The target is an adhesin from Betaproteobacteria.

Target sequence: MIRSYLSILLLATSLFVKSSLAQAVEPLVFTCVRAEQQYTETYEFRIDPATKNQKAKVFVDGRDLDRTDEMGGQVVRSVVMSKDAALISIQADFLPERYDGVQYGPGLVSTFINVHLLTGRLIKTETIQGGILSATLGNGTQTYQEQCAVMKRSAP

Starting binder sequence: GMTLSEILYKIIRQARTGKPEDIAEARRYAKAYGKKPLWPLKYILRFLPSAKSRKNMQKIIEAAES

A model of the two together, with the target as the first chain:
Amino acid sequence: MIRSYLSILLLATSLFVKSSLAQAVEPLVFTCVRAEQQYTETYEFRIDPATKNQKAKVFVDGRDLDRTDEMGGQVVRSVVMSKDAALISIQADFLPERYDGVQYGPGLVSTFINVHLLTGRLIKTETIQGGILSATLGNGTQTYQEQCAVMKRSAP
Amino acid sequence: GMTLSEILYKIIRQARTGKPEDIAEARRYAKAYGKKPLWPLKYILRFLPSAKSRKNMQKIIEAAES
Repeated sequence: MIRSYLSILLLATSLFVKSSLAQAVEPLVFTCVRAEQQYTETYEFRIDPATKNQKAKVFVDGRDLDRTDEMGGQVVRSVVMSKDAALISIQADFLPERYDGVQYGPGLVSTFINVHLLTGRLIKTETIQGGILSATLGNGTQTYQEQCAVMKRSAP
Repeated sequence: GMTLSEILYKIIRQARTGKPEDIAEARRYAKAYGKKPLWPLKYILRFLPSAKSRKNMQKIIEAAES
């Protein structure tokens, strides 16, 4: 009993560590299209999986989604890759802001992206909480669907 | 009249359509509202995926700054 639990724990730990390293795959590049009634928007979406030396990176039209400026920070929290899907979690925080005589508190935008790698369907969920964006655009969750071409594999 | 939220959603949509007449109209709205749309639109740049839509939004923001 105890020996079995130790073996399962060690195996699970090893699988977790090995799975993290073994899930480093080649960069994926998608061309994605959002089609709305009044517009069509096309962009390049790139996922660089984690390596020994670098966490996973995500780029949109060549822009690194990990960025910080005077308005706040944005970070890709996780990238989970499988044969069937890429699951990406992004958090963007916004500093408190005084604007047009009004004091706004800090804000947060959480983004979850699910890319179905076989079909190219992309589902993006964005949630706005607090800050000037919530006060001006409204708080809450919106979901978008986009279509990507997942066959392209290239380096920058 | 239109609320600030309605103006912002319209401007964001016009940056994405990218038609010259839409950009010109969005610039007029942003200018007419003065500084009120400026920071919300600057935050929205972070979430516009394409270089085209971001460039269009930057032109609209410049009108609000002038």

The effect of each swap is inferred from how a predictive model rates the interface, so structures and outcomes alike are computed rather than measured.

What happens if the binder's third helix takes two swaps at once, tyrosine 43 to glutamine and arginine 46 to lysine? Computed binding goes down sharply. In the starting design, Tyr43 lies against the target's Met71, Phe94, Ile132 and Leu133, while Arg46 forms a salt bridge with target Asp69 and leans on Gln74. The candidate cannot be placed reliably on the target, and this pair alone does not show how much each swap costs.

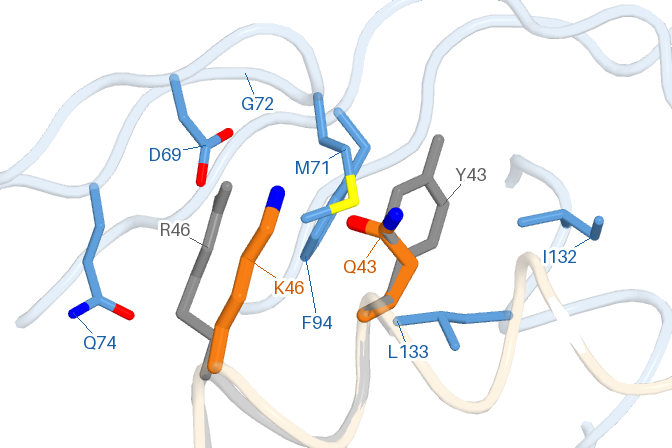
Tyrosine 43 to glutamine and arginine 46 to lysine, overlaid on the earlier pose, with old side chains gray, new ones orange and target residues, including Asp69, Met71 and Phe94, blue. These views use one predicted model apiece and draw its polar contacts as dashes; the text follows the consensus of the predictions, so the two can differ.

How does the single swap of binder tyrosine 43 to threonine fare? The predicted effect is negative. No dependable pose emerges, but a short, branched threonine probably cannot cover the hydrophobic target patch that the tyrosine ring spans, from Met71 and Phe94 to Ile132 and Leu133.

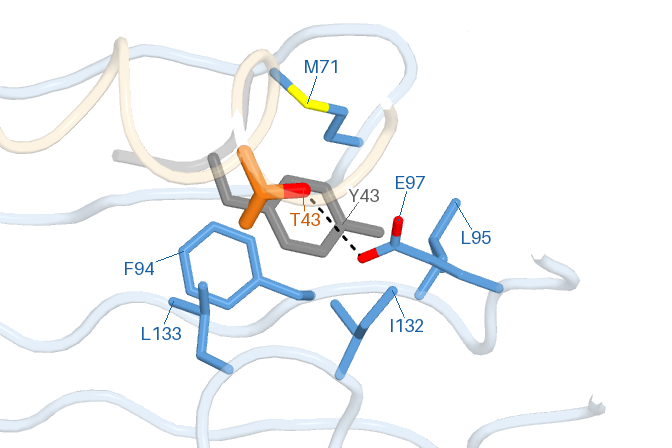
Tyrosine 43 to threonine, beside target Met71, Phe94, Ile132 and Leu133.

In the binder's first helix, what comes of changing arginine 16 to phenylalanine? Computed binding falls a long way. Although close to the target's positive Arg34, Arg16 makes a salt bridge with target Glu41 and both rests on and hydrogen-bonds to Tyr39. The candidate's placement is uncertain. Phenylalanine could in principle lie against a tyrosine, but it offers neither polar interaction, which may explain the loss.

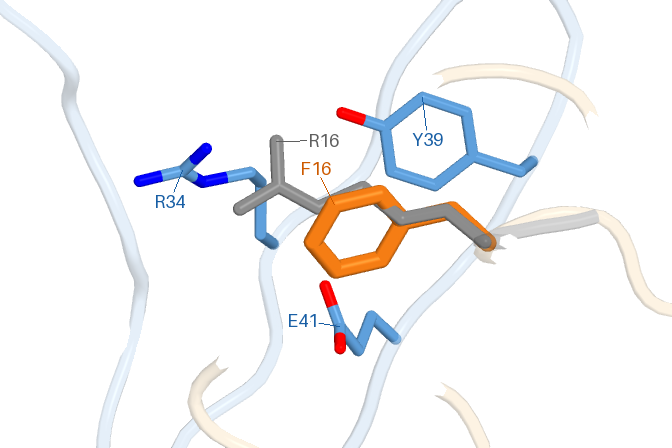
Arginine 16 to phenylalanine, overlaid on the earlier pose near target Arg34, Tyr39 and Glu41.

What if isoleucine 44 goes to leucine in the third helix, and serine 50 to threonine in the following loop? The predicted effect is strongly negative. Ile44 sits against target Leu133 and Leu137, and Ser50 hydrogen-bonds to target Glu41. Both swaps preserve the general chemistry while altering branching, so shape may matter at one or both sites. With two changes and no trustworthy pose, neither can be singled out.

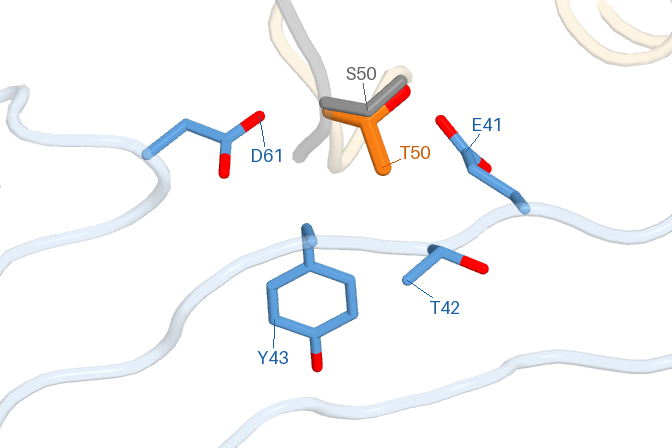
Serine 50 to threonine, overlaid on the earlier pose near target Glu41, Thr42, Tyr43 and Asp61.

Which way does the prediction move when the binder's arginine 46 changes to glutamate? It moves steeply toward weaker binding. The swap puts a negative side chain where arginine pairs with the target's negative Asp69. Repulsion and reduced contact with target Gln74 are plausible causes, though the model finds no convincing arrangement in which to check them.

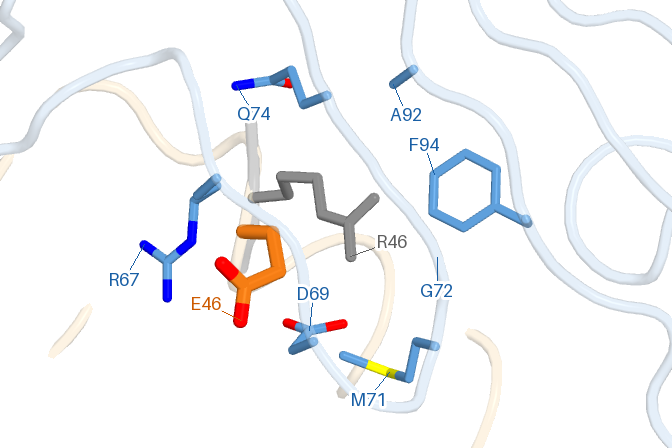
Arginine 46 to glutamate, overlaid on the earlier pose near target Arg67, Asp69 and Gln74.

What about an uncharged option, arginine 46 to leucine? Again computed binding goes far down. Leucine cannot form the salt bridge to target Asp69, and its short, forked side chain may cover too little surface to compensate. Its actual contacts are unknown, since the complex is not modelled with confidence.

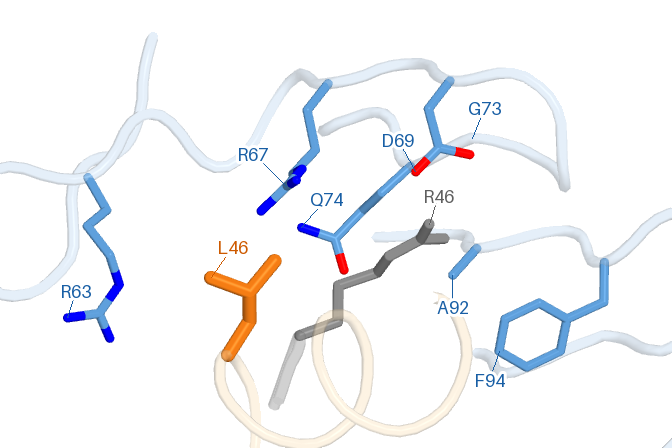
Arginine 46 to leucine, with target Asp69, Gln74 and Phe94.

Does changing tyrosine 9 to isoleucine, in the first helix, make a difference? The predicted effect is about neutral, and the starting design remains the current lead. Tyr9 rests on target Leu137 and hydrogen-bonds to its backbone, whereas Ile9 only grazes that residue. A backbone hydrogen bond from binder Pro49 to target Arg63 also disappears. These contacts apparently contribute little.

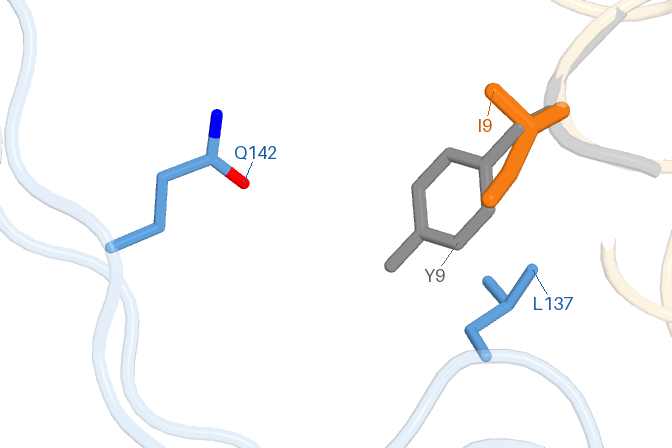
Tyrosine 9 to isoleucine, beside target Leu137 and Gln142.

What does arginine 46 to lysine do by itself? It has a large negative effect on predicted binding. Lysine could in principle pair with target Asp69 as arginine does, yet the candidate has no reliable pose. Positive charge alone is therefore not enough. A reasonable inference is that arginine's broad, flat end suits the surface around target Gln74 better than lysine's narrow tip.

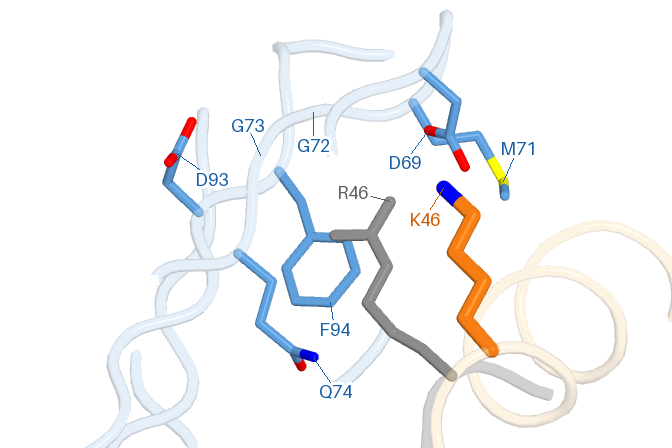
Arginine 46 to lysine, overlaid on the earlier pose near target Asp69, Gly73 and Gln74.

In the loop after the third helix, how does leucine 48 to aspartate turn out? Computed binding drops heavily. Leu48 hydrogen-bonds to target Arg63 through its backbone, which aspartate could also do, so that contact does not explain the result. The candidate's position is unresolved; perhaps a charged side chain disturbs the loop's own shape.

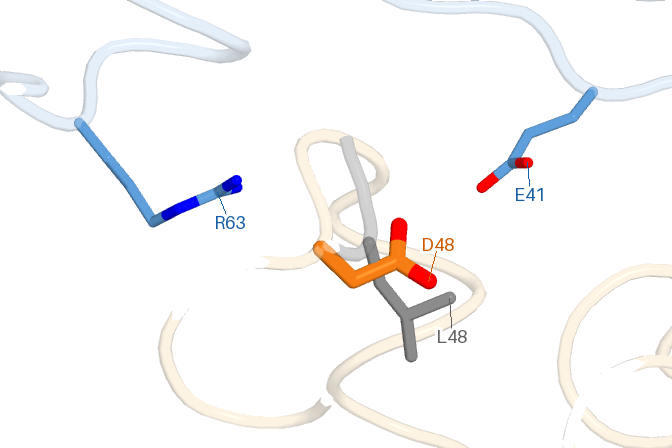
Leucine 48 to aspartate, overlaid on the earlier pose near target Glu41 and Arg63.

At the start of the fourth helix, what follows from alanine 51 to asparagine? Computed binding goes up sharply, and this candidate becomes the current lead. Ala51 offers only a backbone hydrogen bond to target Asp61. Asn51 keeps it, settles against Asp61, and adds hydrogen bonds to that residue's backbone and to target Arg63. An amide can both donate and accept hydrogen bonds, which probably suits this polar target loop. Elsewhere, binder Arg46 gains a hydrogen bond to the backbone of target Asp93.

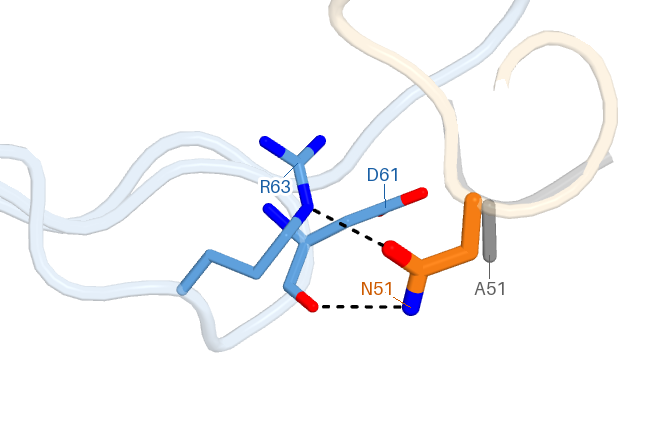
Alanine 51 to asparagine, with target Asp61 and Arg63.

With Asn51 carried forward, what is the effect of arginine 16 to glutamate? The predicted effect is negative, and large. In the current lead, Arg16 lies against target Tyr39 and pairs with Glu41. Glutamate might attract the nearby target Arg34, but it would face a like charge in Glu41. No pose is dependable, though this result and the phenylalanine swap both suggest that the salt bridge matters.

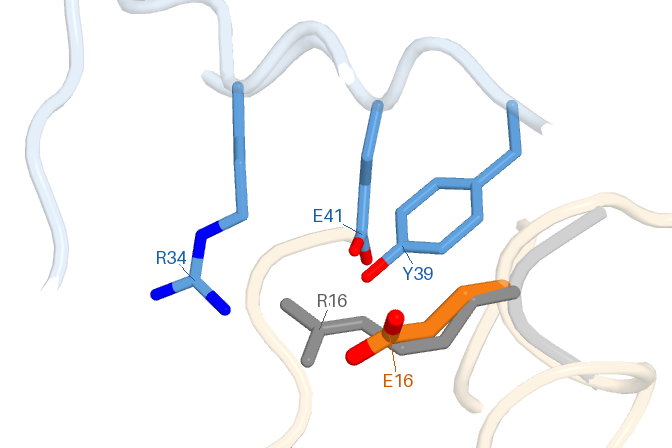
Arginine 16 to glutamate, overlaid on the earlier pose near target Arg34, Tyr39 and Glu41.

How does the same reversal play out in the fourth helix, as arginine 54 to glutamate? Computed binding goes down. Arg54 touches target Arg63 and sits near Arg67, both like charges, while Glu54 forms a salt bridge with Arg63. Binder Lys36 also gains one with target Asp100. Against that, binder Arg13 loses contact with target Tyr39, and binder Trp39 with target Met71. The contacts do not clearly explain the decline, and better charge pairing evidently guarantees no gain.

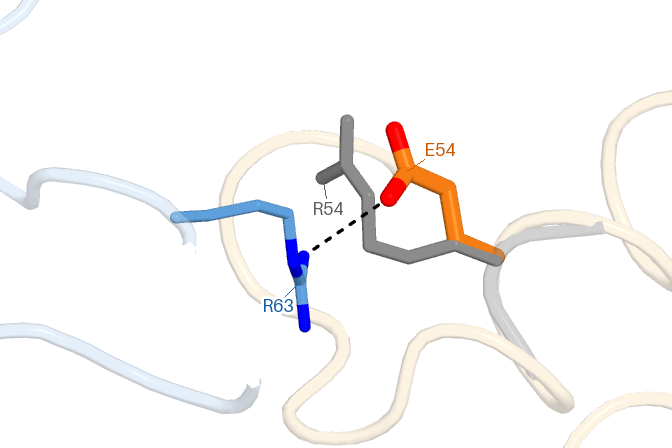
Arginine 54 to glutamate, beside target Arg63.

What does the first helix make of threonine 17 to methionine? Computed binding stays about level, so the swap is not kept. Thr17 touches target Tyr39, and the longer methionine reaches Gln38 as well. Meanwhile, hydrogen bonds from binder Arg46 to target Asp93 and from binder Leu48 to target Arg63 are lost. These changes may cancel, or may all be minor.

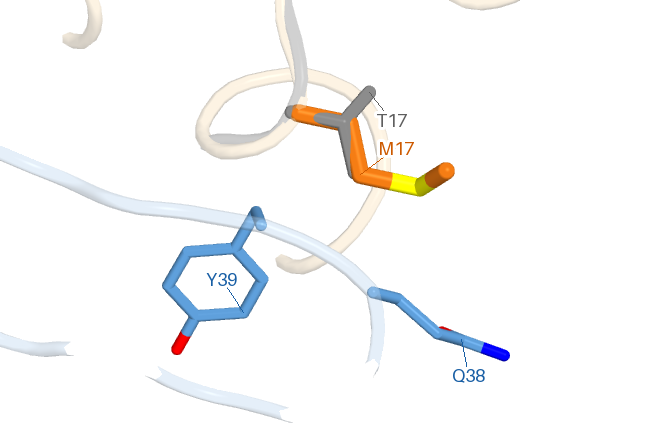
Threonine 17 to methionine, with target Gln38 and Tyr39.

Suppose arginine 16 goes to asparagine and, in the loop, proline 49 to arginine: what then? Together they have a negative predicted effect. Asn16 only brushes target Arg34, Tyr39 and Glu41, giving up the salt bridge. Pro49 lies against target Glu41 and Tyr43; Arg49 keeps the tyrosine contact and pairs with target Glu146, but approaches the positive Arg34 and Lys124. The new pairing may not repay the lost one, although neither swap is tested alone.

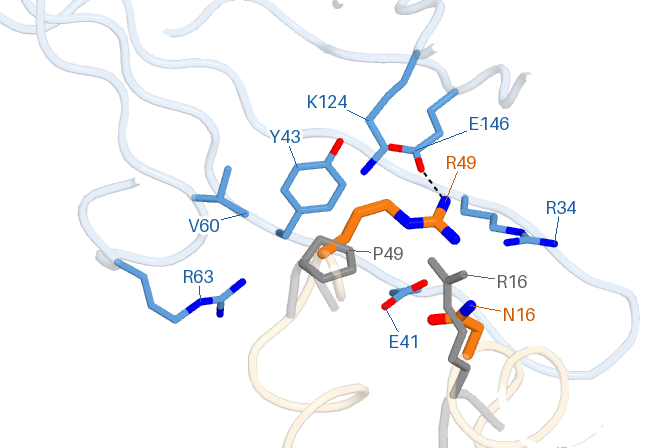
Arginine 16 to asparagine and proline 49 to arginine, among target Arg34, Glu41, Tyr43, Lys124 and Glu146.

Next door in that loop, what results from serine 50 to tyrosine? A steep fall in computed binding. Ser50 holds target Glu41 through hydrogen bonds from both backbone and side chain. Tyrosine also has a hydroxyl, but carries it at the far end of a bulky ring. The candidate cannot be positioned with confidence, so crowding is only an inference, though it also fits the earlier pair containing Thr50.

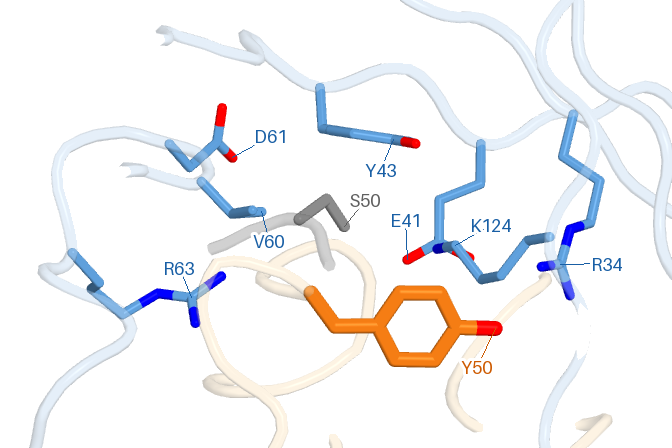
Serine 50 to tyrosine, overlaid on the earlier pose near target Glu41, Tyr43, Val60 and Asp61.

How does a candidate combining threonine 17 to serine with tryptophan 39 to leucine, in the third helix, compare? The predicted effect is positive, and both swaps pass into the current lead. Ser17 scarcely reaches target Gln38 and Tyr39. Binder Trp39 lies against target Met71, Glu97 and Tyr99; Leu39 trades Met71 for Ile132 and makes a backbone hydrogen bond to Tyr99. Binder Arg16 gains a hydrogen bond to target Tyr39, while those from binder Lys36, Arg46 and Leu48 disappear. Leucine may fit better beside Ile132, but the credit belongs to the pair.

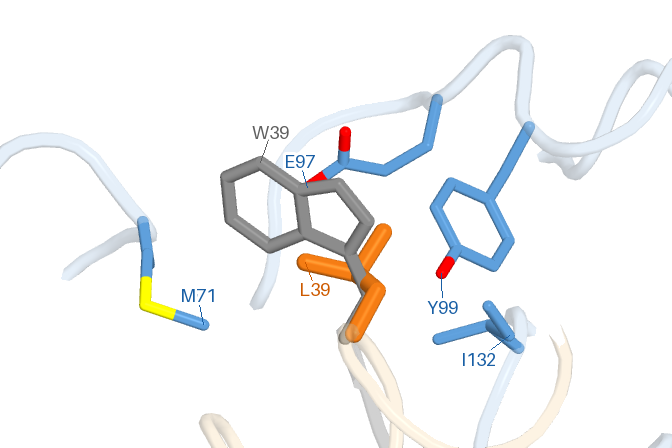
Tryptophan 39 to leucine, with target Met71, Glu97, Tyr99 and Ile132.

On this background, where does arginine 46 to tryptophan take the design? Computed binding goes up, making this the current lead. Arg46 pairs with target Asp69 but sits close to the positive Arg67. Trp46 gives up the salt bridge and spreads across target Arg67, Asp69, Gly72, Gly73, Gln74 and Phe94. Glycines leave the backbone accessible to a flat ring. A preference for broad, planar side chains would also account for the losses with glutamate, leucine and lysine, although those come from an earlier background.

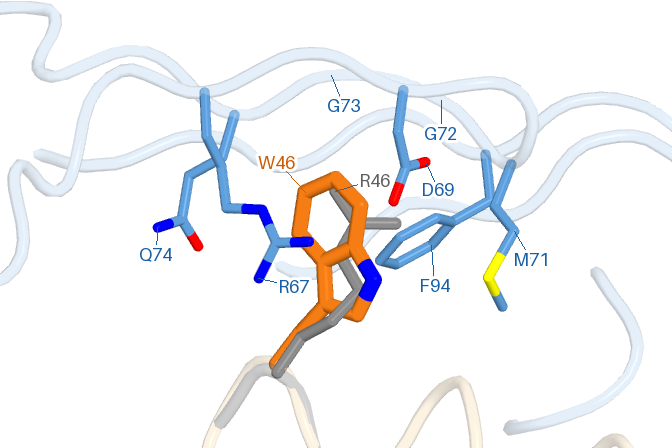
Arginine 46 to tryptophan, with target Arg67, Asp69, Gly72, Gly73, Gln74 and Phe94.

Back in the fourth helix, what happens with asparagine 51 to proline? The predicted effect is strongly negative. Pro51 still touches target Asp61, but all of Asn51's hydrogen bonds to Asp61 and Arg63 vanish. Proline has neither a backbone amide hydrogen nor a polar side chain, which probably explains the drop. New contacts from binder Trp46 to target Met71 and binder Leu48 to target Arg63 do not make up for it.

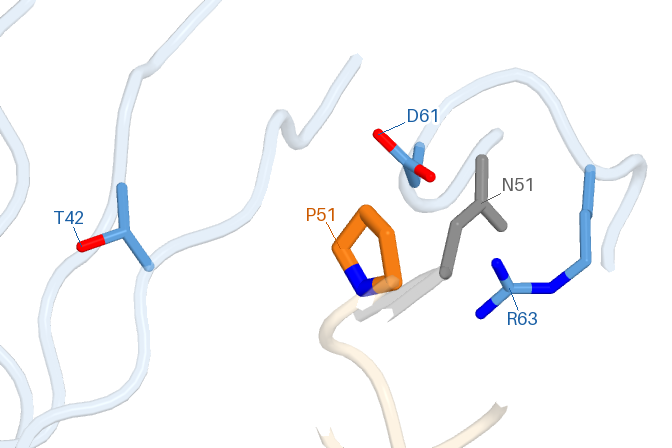
Asparagine 51 to proline, beside target Thr42, Asp61 and Arg63.

How does the first helix respond to tyrosine 9 to lysine? Computed binding is essentially unchanged, and the current lead stays. Lys9 still lies along target Leu137, presumably through its hydrocarbon stem, but lacks tyrosine's hydrogen bond to that backbone. Binder Leu4 also loses touch with target Thr136. As with isoleucine here, the hydrogen bond appears dispensable.

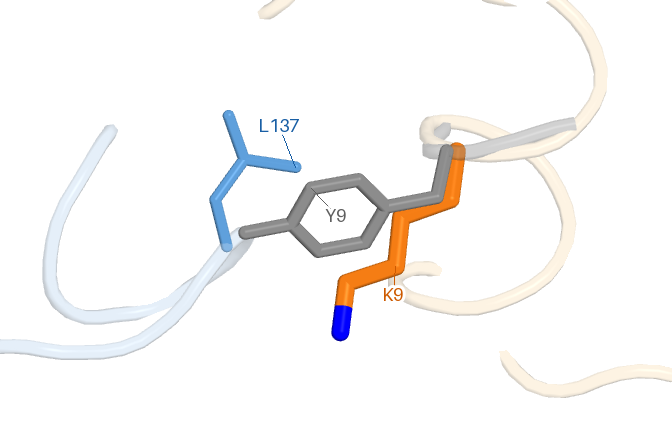
Tyrosine 9 to lysine, next to target Leu137.

The best design overall carries threonine 17 to serine, tryptophan 39 to leucine, arginine 46 to tryptophan and alanine 51 to asparagine. Its computed binding is far above that of the start, and its interface is modelled with confidence.

Its sequence: GMTLSEILYKIIRQARSGKPEDIAEARRYAKAYGKKPLLPLKYILWFLPSNKSRKNMQKIIEAAES

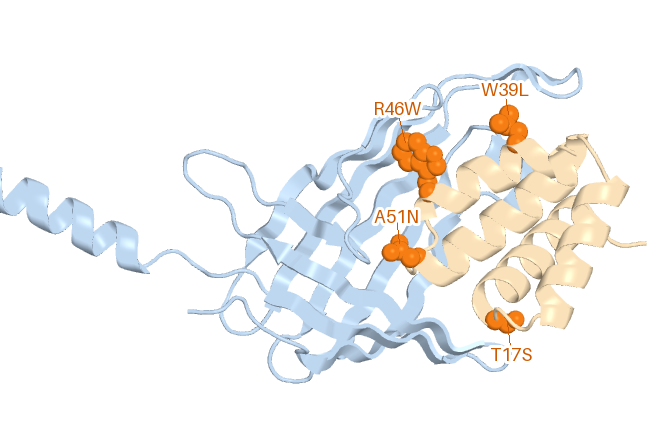
The whole final complex, with the target pale blue, the binder pale orange and side chains that differ from the start as orange spheres.

The predictions favor a binder whose third helix presents broad hydrophobic side chains. Binder Tyr43 covers target Met71, Phe94, Ile132 and Leu133, and Trp46 lies over the strand around target Gly72 and Gly73. Binder Pro40, Ile44 and Phe47 extend this surface, though none is varied alone, and Leu39 is favored in company with Ser17.

At the polar part of the site, the predictions favor binder Arg16 and a small Ser50 to engage target Glu41, with Asn51 hydrogen-bonding to target Asp61 and Arg63. Binder positions 9 and 17 appear more forgiving.

They disfavor threonine at binder position 43; lysine, leucine or glutamate at 46; phenylalanine or glutamate at 16; a bulky ring at 50; and proline at 51. Acidic side chains at 48 and 54 also lower computed binding, even with the target's positive Arg63 close by.